Interviewer: The target is a putative bacterial pterin-4-alpha-carbinolamine dehydratase, with this sequence: MHALTETELEVALSDLEGWEIEKDKLTKLFTFESFRDAMSFLMRLAFEVEEMNHHPEIENVYNKVRFSLTTHDAGSKVTEKDVKLARQIEKLY

The starting binder is a nanobody: QVQLVESGGGLVQPGGSLRLSCAASGFTISEDLMTWVRQAPGKGPEWIATIFQTGNIYYADSTKGRFTISRDNAKNTLYLQMTSLKPEDTALYYCARLRVRGGTLYLDFYRGPGTQVTVSS

The two are predicted to dock like this:
Amino acid sequence: MHALTETELEVALSDLEGWEIEKDKLTKLFTFESFRDAMSFLMRLAFEVEEMNHHPEIENVYNKVRFSLTTHDAGSKVTEKDVKLARQIEKLY
Amino acid sequence: QVQLVESGGGLVQPGGSLRLSCAASGFTISEDLMTWVRQAPGKGPEWIATIFQTGNIYYADSTKGRFTISRDNAKNTLYLQMTSLKPEDTALYYCARLRVRGGTLYLDFYRGPGTQVTVSS
């Protein structure tokens, strides 16, 4: 698994509205209408993440959820696994 | 050696009741977020209820008022009391643990094999 080049990242980000690279992580903040909605989303995502065997770093404060995606085996850089996970998160949102 | 084992499922008539149990070992359930999730055939997983470390409880709208989550910390066991069961409640029911560290949620998701609940006449 290899870290994406700058060009590959630019292409991936063109399709991922609101996602950014922050400290070598693919990052986006999601805001829900309520804590209950955020929790429901996280529980649905948990099952998908287990099936993919690729886990996001998640920060949840009330109705806000921040995802930070990176691949440890690639030197903690962004890979296609992270982009794939970001697309799945968007699909479930 | 974290383990979660659900039990108490079965075949029940509409309007009936069941109490599901989830025996936990290898961790202390009062220190994590404990949750019930169900999955019906051909559908994605559906969140039911969560009990927080603090004892705060949240329910999904679909089961609110009919299902009650609780825990017995001395027995390290999570419960789901289900009443007024409907055919649409037919699913495989899982208990699960979700952990949080230092304000960052690590989706460290552990679940058992599930217990089948079938609501049918």

What does the site look like?

Designer: Numbering each chain sequentially, without an antibody scheme, the target offers a helical stretch with hydrophobic Phe35, Met39, Leu42, Met43, Ala46 and Phe47. His55 and Pro56 then lead into a strand running from Glu57 to Asn60. All the structures and binding outcomes here are computed, not measured.

Interviewer: The first step is Phe109Pro, in the binder's CDR3 loop. Does binding go down?

Designer: Yes, predicted binding goes down. Neither version has a reliable placement on the target, so contacts cannot say why. The starting design remains the template, meaning the best design so far, on which the next mutation is made.

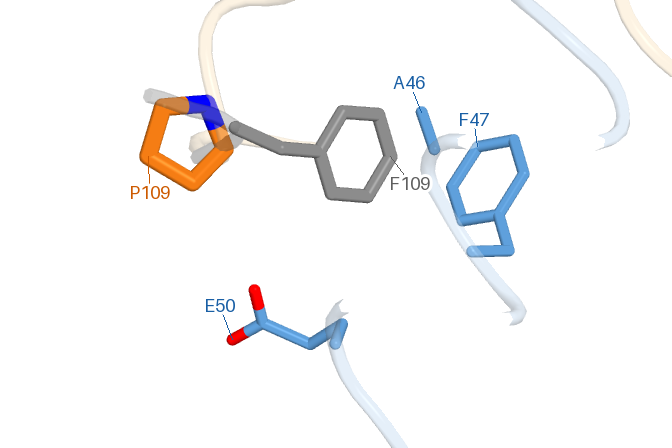
Phe109Pro near target Ala46, Phe47 and Glu50, with the old side chain gray, the new one orange and target residues blue. In every panel, a dashed line is a polar contact in that particular model; only those that persist from model to model count as bonds in the text.

Interviewer: Does Tyr59Ala, in CDR2, reduce affinity?

Designer: No, predicted affinity seems steady. With or without this aromatic ring, the binder's position is uncertain. The template keeps Tyr59.

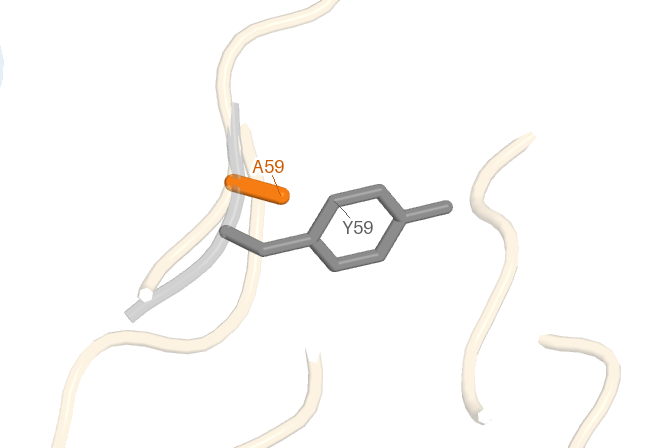
Tyr59Ala, with no target residue close enough to draw.

Interviewer: How would you classify neighbouring Tyr58Phe: enhancing, neutral or detrimental?

Designer: Neutral, as modelled. The mutation removes only a hydroxyl, and the complex is still too uncertain to interpret. It is not carried forward.

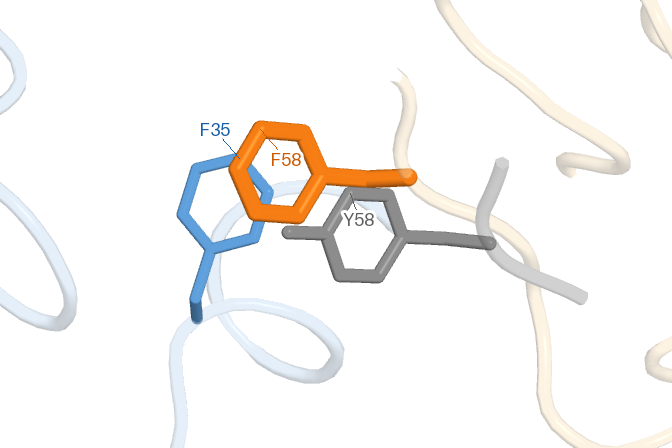
Tyr58Phe beside target Phe35.

Interviewer: Before I order Val100Tyr/Thr104Phe, both in CDR3, does the pair hurt binding?

Designer: No, it is predicted to help, and it becomes the template. The binder now has a definite placement. Its Tyr100 hydrogen-bonds to the backbone of target Asn60, and its Phe104 lies against target Glu57 and Glu59. Glutamates have carbon stems that a ring can rest on, so both aromatics may help hold the loop to the strand. They arrive together, so neither gets sole credit.

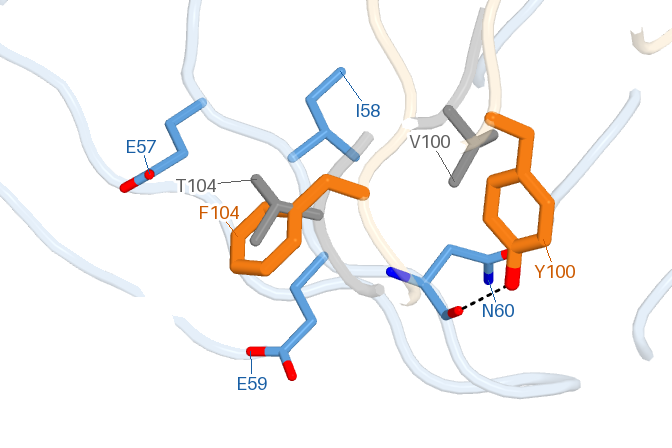
Val100Tyr/Thr104Phe with target Glu57, Ile58, Glu59 and Asn60.

Interviewer: Is Phe109Tyr an improvement on that template?

Designer: No, a predicted regression, so it is dropped. Binder Phe109 rests against target Ala46 and Phe47, and with tyrosine the placement becomes uncertain again. Perhaps this particular arrangement accommodates the extra hydroxyl poorly.

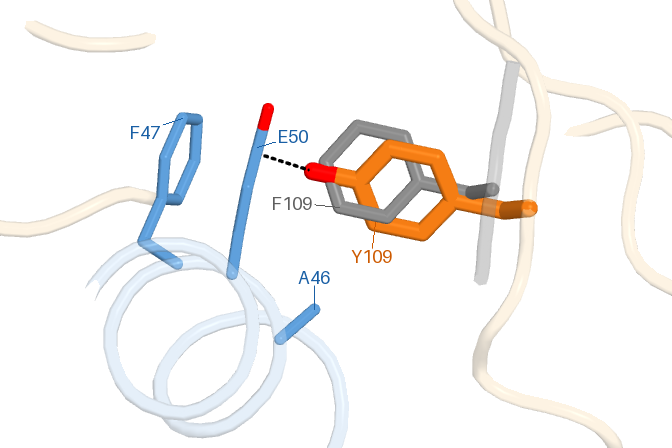
Phe109Tyr near target Ala46, Phe47 and Glu50.

Interviewer: After Ile29Phe, in CDR1, does binding go down?

Designer: No, it stays level in the prediction. Neither side chain touches the target consistently, which probably explains why the added bulk matters so little. The template is unchanged.

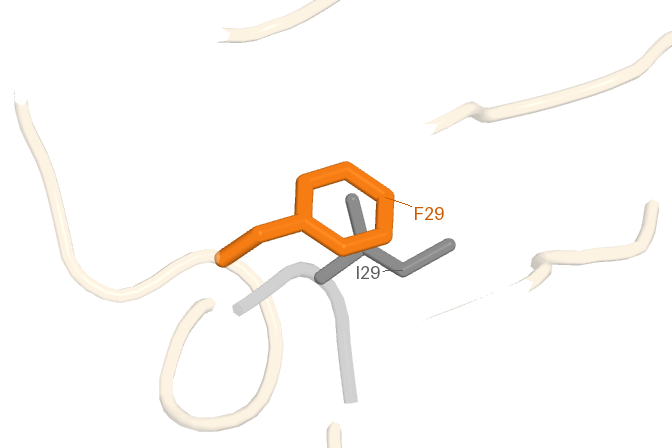
Ile29Phe, with no target residue near enough to show.

Interviewer: Does Tyr58Asp/Leu105Phe reduce affinity?

Designer: Yes, computed affinity seems to decrease, and the template stands. Binder Tyr58 normally contacts target Phe35. Leu105, in CDR3, nestles against target Leu42 and Ile58 and shares a backbone hydrogen bond with the latter. The variant has no dependable placement. A charge beside a hydrophobic ring could be responsible, as could crowding at the strand.

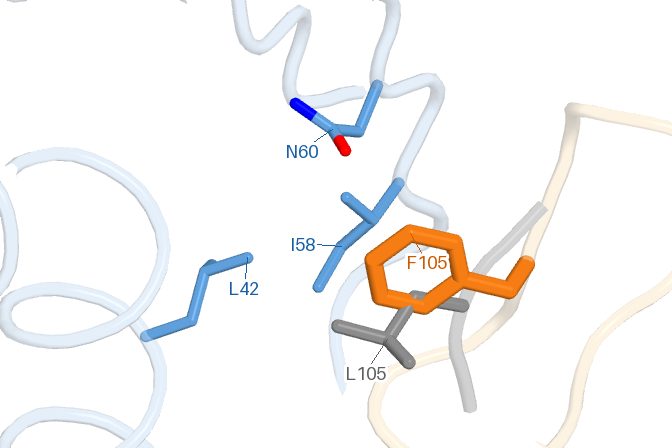
Leu105Phe with target Leu42, Ile58 and Asn60.

Interviewer: Is Asp108Ser/Phe109Ala, in CDR3, enhancing, neutral or detrimental?

Designer: Detrimental in the prediction, and not kept. Binder Asp108 only grazes target His55, whereas Phe109 covers target Ala46 and Phe47. After the mutations, no clear docking remains. Losing the ring seems the likelier cause, but this step does not separate the two.

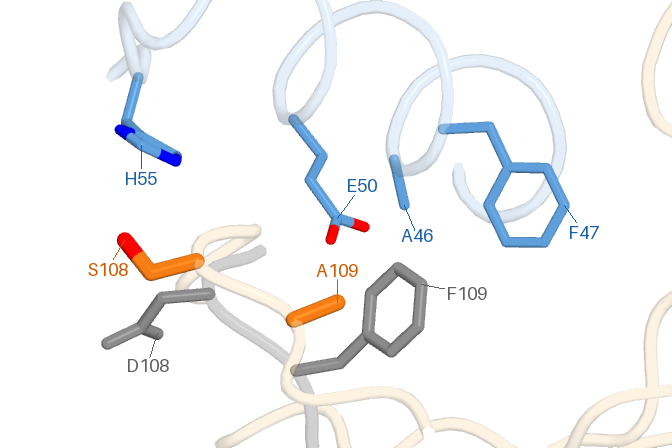
Asp108Ser/Phe109Ala near target Ala46, Phe47, Glu50 and His55.

Interviewer: Before Tyr58Trp/Leu107Phe goes on the order sheet, does it hurt binding?

Designer: Yes, predicted binding suffers, so the template stays. There, binder Tyr58 meets target Phe35, and CDR3's Leu107 sits among target Leu45, Ala46, Val49 and Ile58. Enlarging both leaves the complex unresolved. Either may be too bulky, since even a hydrophobic surface needs a matching shape.

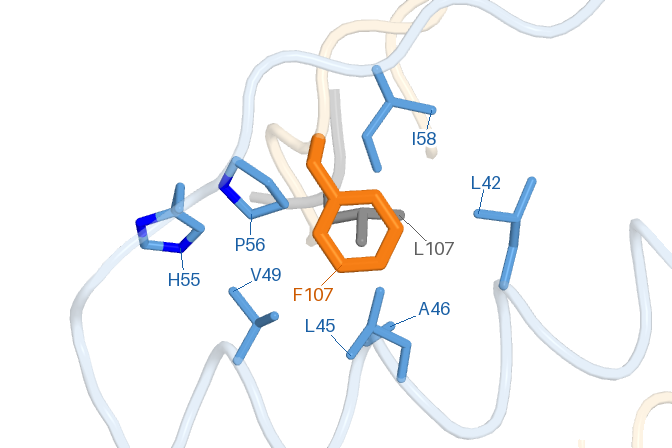
Leu107Phe among target residues including Leu45, Ala46, Val49 and Ile58.

Interviewer: Does Tyr58Leu represent an improvement?

Designer: Yes, a large predicted improvement, and it is the new template. Where tyrosine touches target Phe35, leucine lies against target Arg36 and Met39. The interface also rearranges. The binder's framework Trp47 leaves those two residues for target Phe47, which binder Thr35 now contacts too. Binder Thr50 gains target Met43, while binder Leu98 loses it.

My inference is that a smaller, still hydrophobic side chain lets the nanobody's body settle better along the helix. That fits the lack of benefit from phenylalanine, and from the pairs containing tryptophan or aspartate.

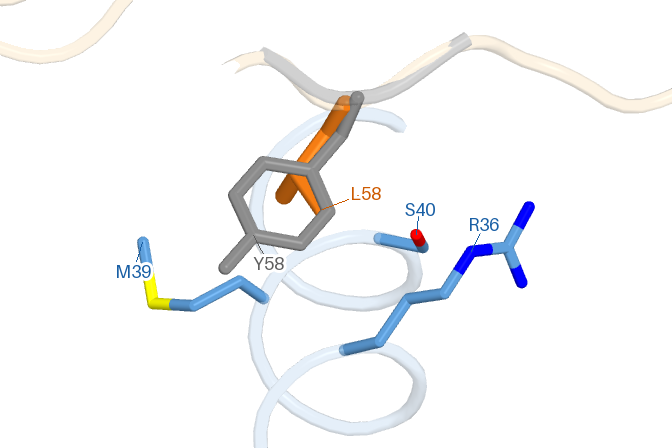
Tyr58Leu with target Arg36, Met39 and Ser40, the old binder laid onto the new pose.

Interviewer: After Phe104Ile, does binding go down?

Designer: Yes, it falls sharply in the prediction, so Phe104 stays. Both side chains touch target Glu59, so that contact does not explain the drop. Elsewhere, binder Thr50, Leu58 and Leu107 lose target Met43, Met39 and His55, respectively. Binder Leu98 regains target Met43, and binder Arg111 forms a salt bridge with target Glu50, apparently without making up for the disturbance.

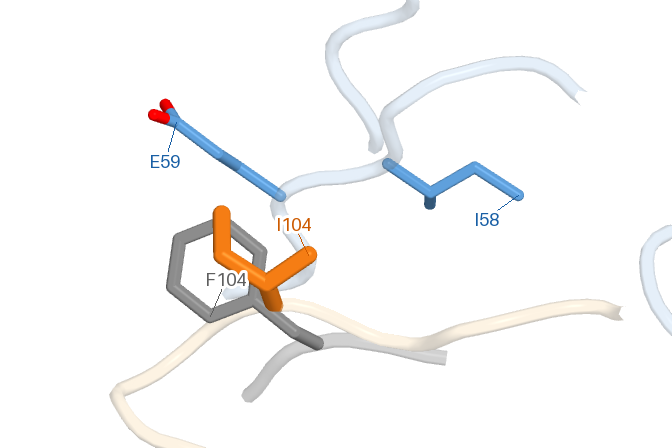
Phe104Ile beside target Ile58 and Glu59.

Interviewer: Does Ile57Thr, in CDR2, reduce affinity?

Designer: No, modelled affinity seems steady. The isoleucine has no lasting contact, while the threonine variant adds a backbone hydrogen bond to target Arg36 and brings binder Leu58 against target Ser40. Extra contacts need not mean a better design, and the template keeps Ile57.

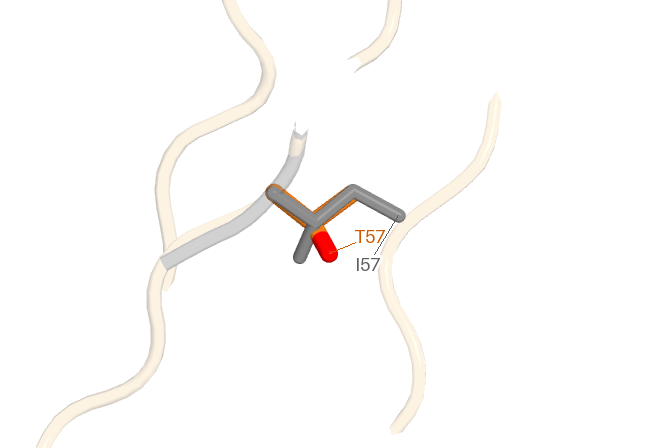
Ile57Thr, with no target residue within drawing range.

Interviewer: Classify Gly103Asn, in CDR3: enhancing, neutral or detrimental?

Designer: Detrimental, as computed, so glycine stays. The backbone hydrogen bond with target Asn60 survives, and asparagine adds contact with target Val61. However, binder Thr35 and Trp47 leave target Phe47, with the tryptophan returning to target Arg36 and Met39. Binder Val37 replaces Thr50 against target Met43. Glycine's flexibility may let the loop hold the strand without pulling the body out of position.

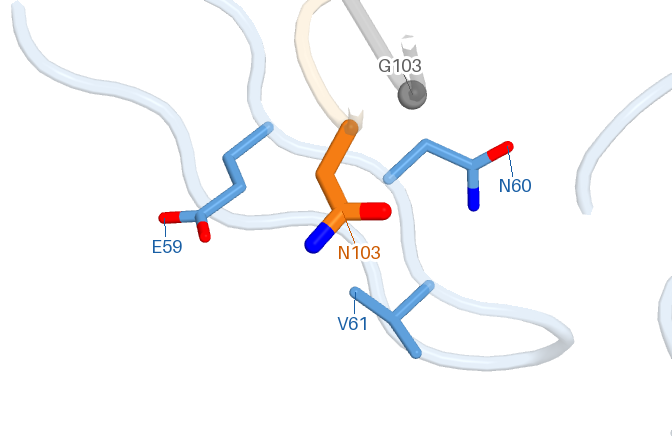
Gly103Asn with target Glu59, Asn60 and Val61.

Interviewer: Before I order Thr35Glu, in CDR1, does it hurt binding?

Designer: Yes, predicted binding suffers badly, and the mutation is discarded. Threonine sits against target Phe47, whereas glutamate merely brushes target Met43. Binder Trp47 and Ala96 also lose target Phe47, despite gains elsewhere such as a backbone hydrogen bond from binder Leu107 to target His55. A long, charged side chain probably disrupts the space that receives the target's ring.

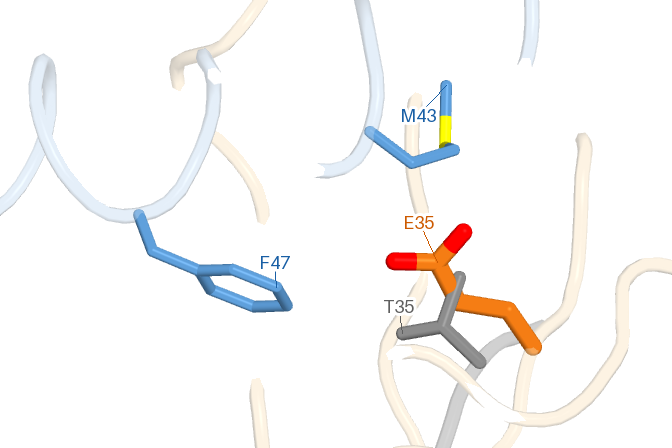
Thr35Glu near target Met43 and Phe47.

Interviewer: Is Thr50Trp/Leu107Tyr an improvement?

Designer: No, a large predicted regression, and the template holds. Thr50, in CDR2, touches target Met43, while binder Leu107 fits against target Ala46, His55, Pro56 and Ile58. With two big aromatics there, the binder has no trustworthy placement. Crowding is plausible, though I cannot assign it to either mutation.

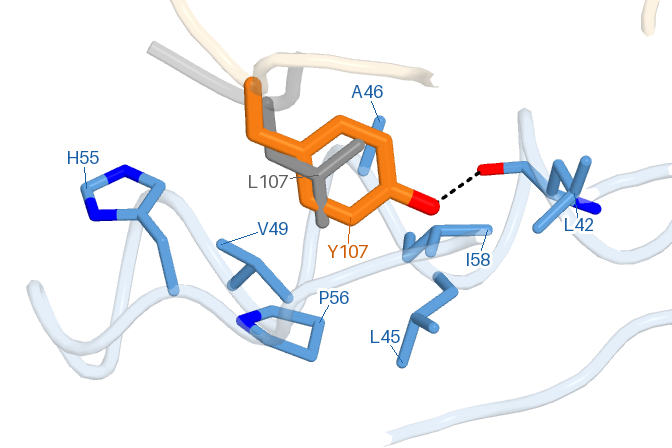
Leu107Tyr among target residues including Ala46, His55, Pro56 and Ile58.

Interviewer: With Leu107Glu alone, does binding go down?

Designer: Yes, predicted binding goes down steeply, so leucine stays. Glutamate keeps none of leucine's contacts, and binder Thr35 and Trp47 come away from target Phe47. Contacts appear elsewhere, including binder Pro45 against target Arg44, suggesting a shifted binder. Burying a charge is costly, which probably makes glutamate a poor match for this largely nonpolar patch.

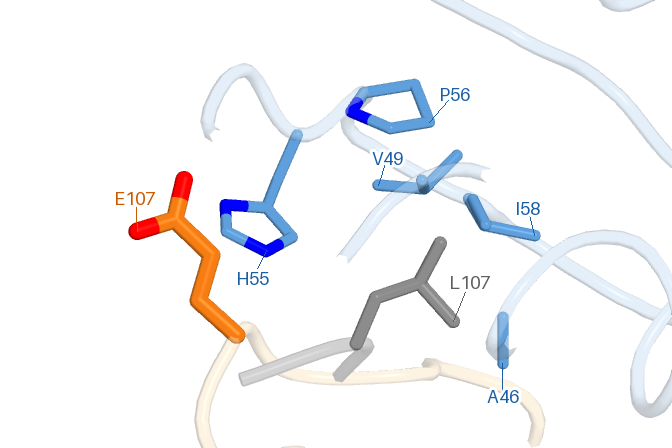
Leu107Glu with target Ala46, Val49, His55, Pro56 and Ile58.

Interviewer: Does Phe109Tyr reduce affinity on the present template?

Designer: No, predicted affinity seems to increase, and this becomes the template. Phenylalanine contacts target Phe47 and Glu50, while tyrosine keeps only Phe47. Binder Trp47 gains a backbone hydrogen bond to target Glu48, binder Leu98 meets target Met43, and binder Pro45 loses target Phe47.

The earlier template, on which this mutation fares worse, differs only in lacking Tyr58Leu. The rearranged interface presumably accommodates the hydroxyl, so a mutation's value can depend on its background.

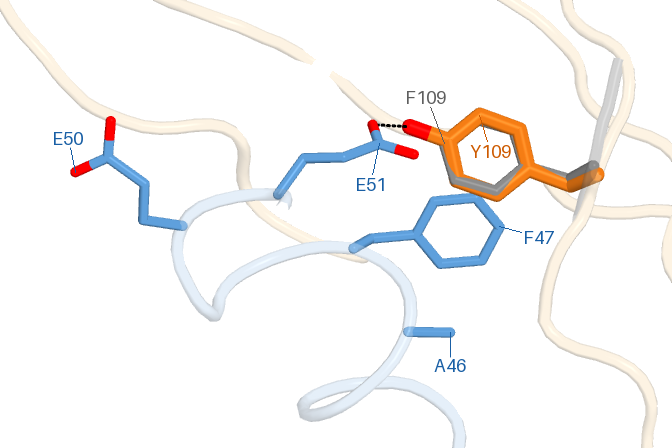
Phe109Tyr near target Ala46, Phe47, Glu50 and Glu51.

Interviewer: Is Phe104Lys enhancing, neutral or detrimental?

Designer: Neutral in the prediction, so the template keeps phenylalanine. The ring touches target Glu57 and Glu59, while lysine touches only Glu59, with no salt bridge despite its charge. Its long, flexible chain may substitute better than short, branched isoleucine, although those two steps use different templates.

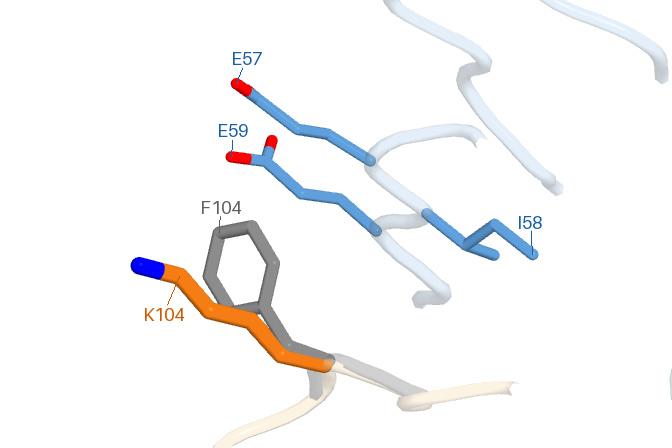
Phe104Lys beside target Glu57, Ile58 and Glu59.

Interviewer: Which design is best overall?

Designer: The one carrying Tyr58Leu/Val100Tyr/Thr104Phe/Phe109Tyr. It is predicted to bind far better than the start, with a confidently modelled interface. Its sequence is: QVQLVESGGGLVQPGGSLRLSCAASGFTISEDLMTWVRQAPGKGPEWIATIFQTGNILYADSTKGRFTISRDNAKNTLYLQMTSLKPEDTALYYCARLRYRGGFLYLDYYRGPGTQVTVSS

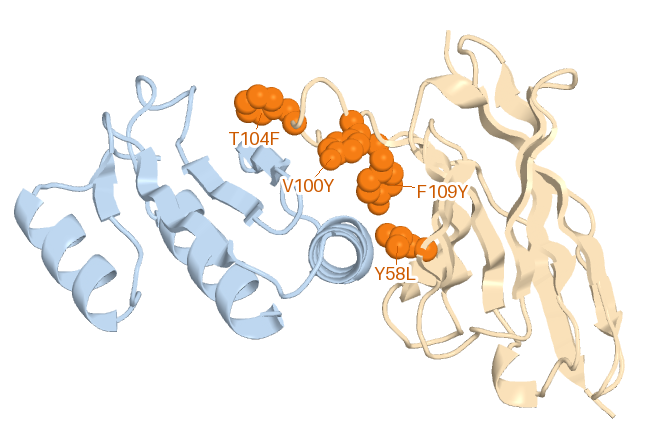
The whole final complex, with the target pale blue, the binder pale orange and side chains that differ from the start as orange spheres.

Interviewer: What does this target want from a binder?

Designer: The predictions favor hydrophobic cover for the helix and hydrogen bonds along the strand. Target Phe47 is surrounded by the binder's uncharged Thr35, Val37, Trp47, Ala96, Leu98 and Tyr109. Further along, binder Thr50 meets target Met43, and binder Phe52 and Leu58 meet target Met39. Leucine is the favored choice at binder position 58, and with it in place, tyrosine is preferred at 109.

At the strand, binder Gly103 and Leu105 pair their backbones with target Asn60 and Ile58. Binder Tyr100 adds a hydrogen bond, and position 104 accepts phenylalanine or lysine. Binder Leu107 supplies a medium-sized hydrophobic side chain between helix and strand.

On the binder, the predictions argue against glutamate at 35 or 107, isoleucine at 104, asparagine at 103 and proline at 109. Bulky aromatics at 50, 105 and 107, and alanine at 109, also look unfavorable, though that evidence comes only from paired mutations.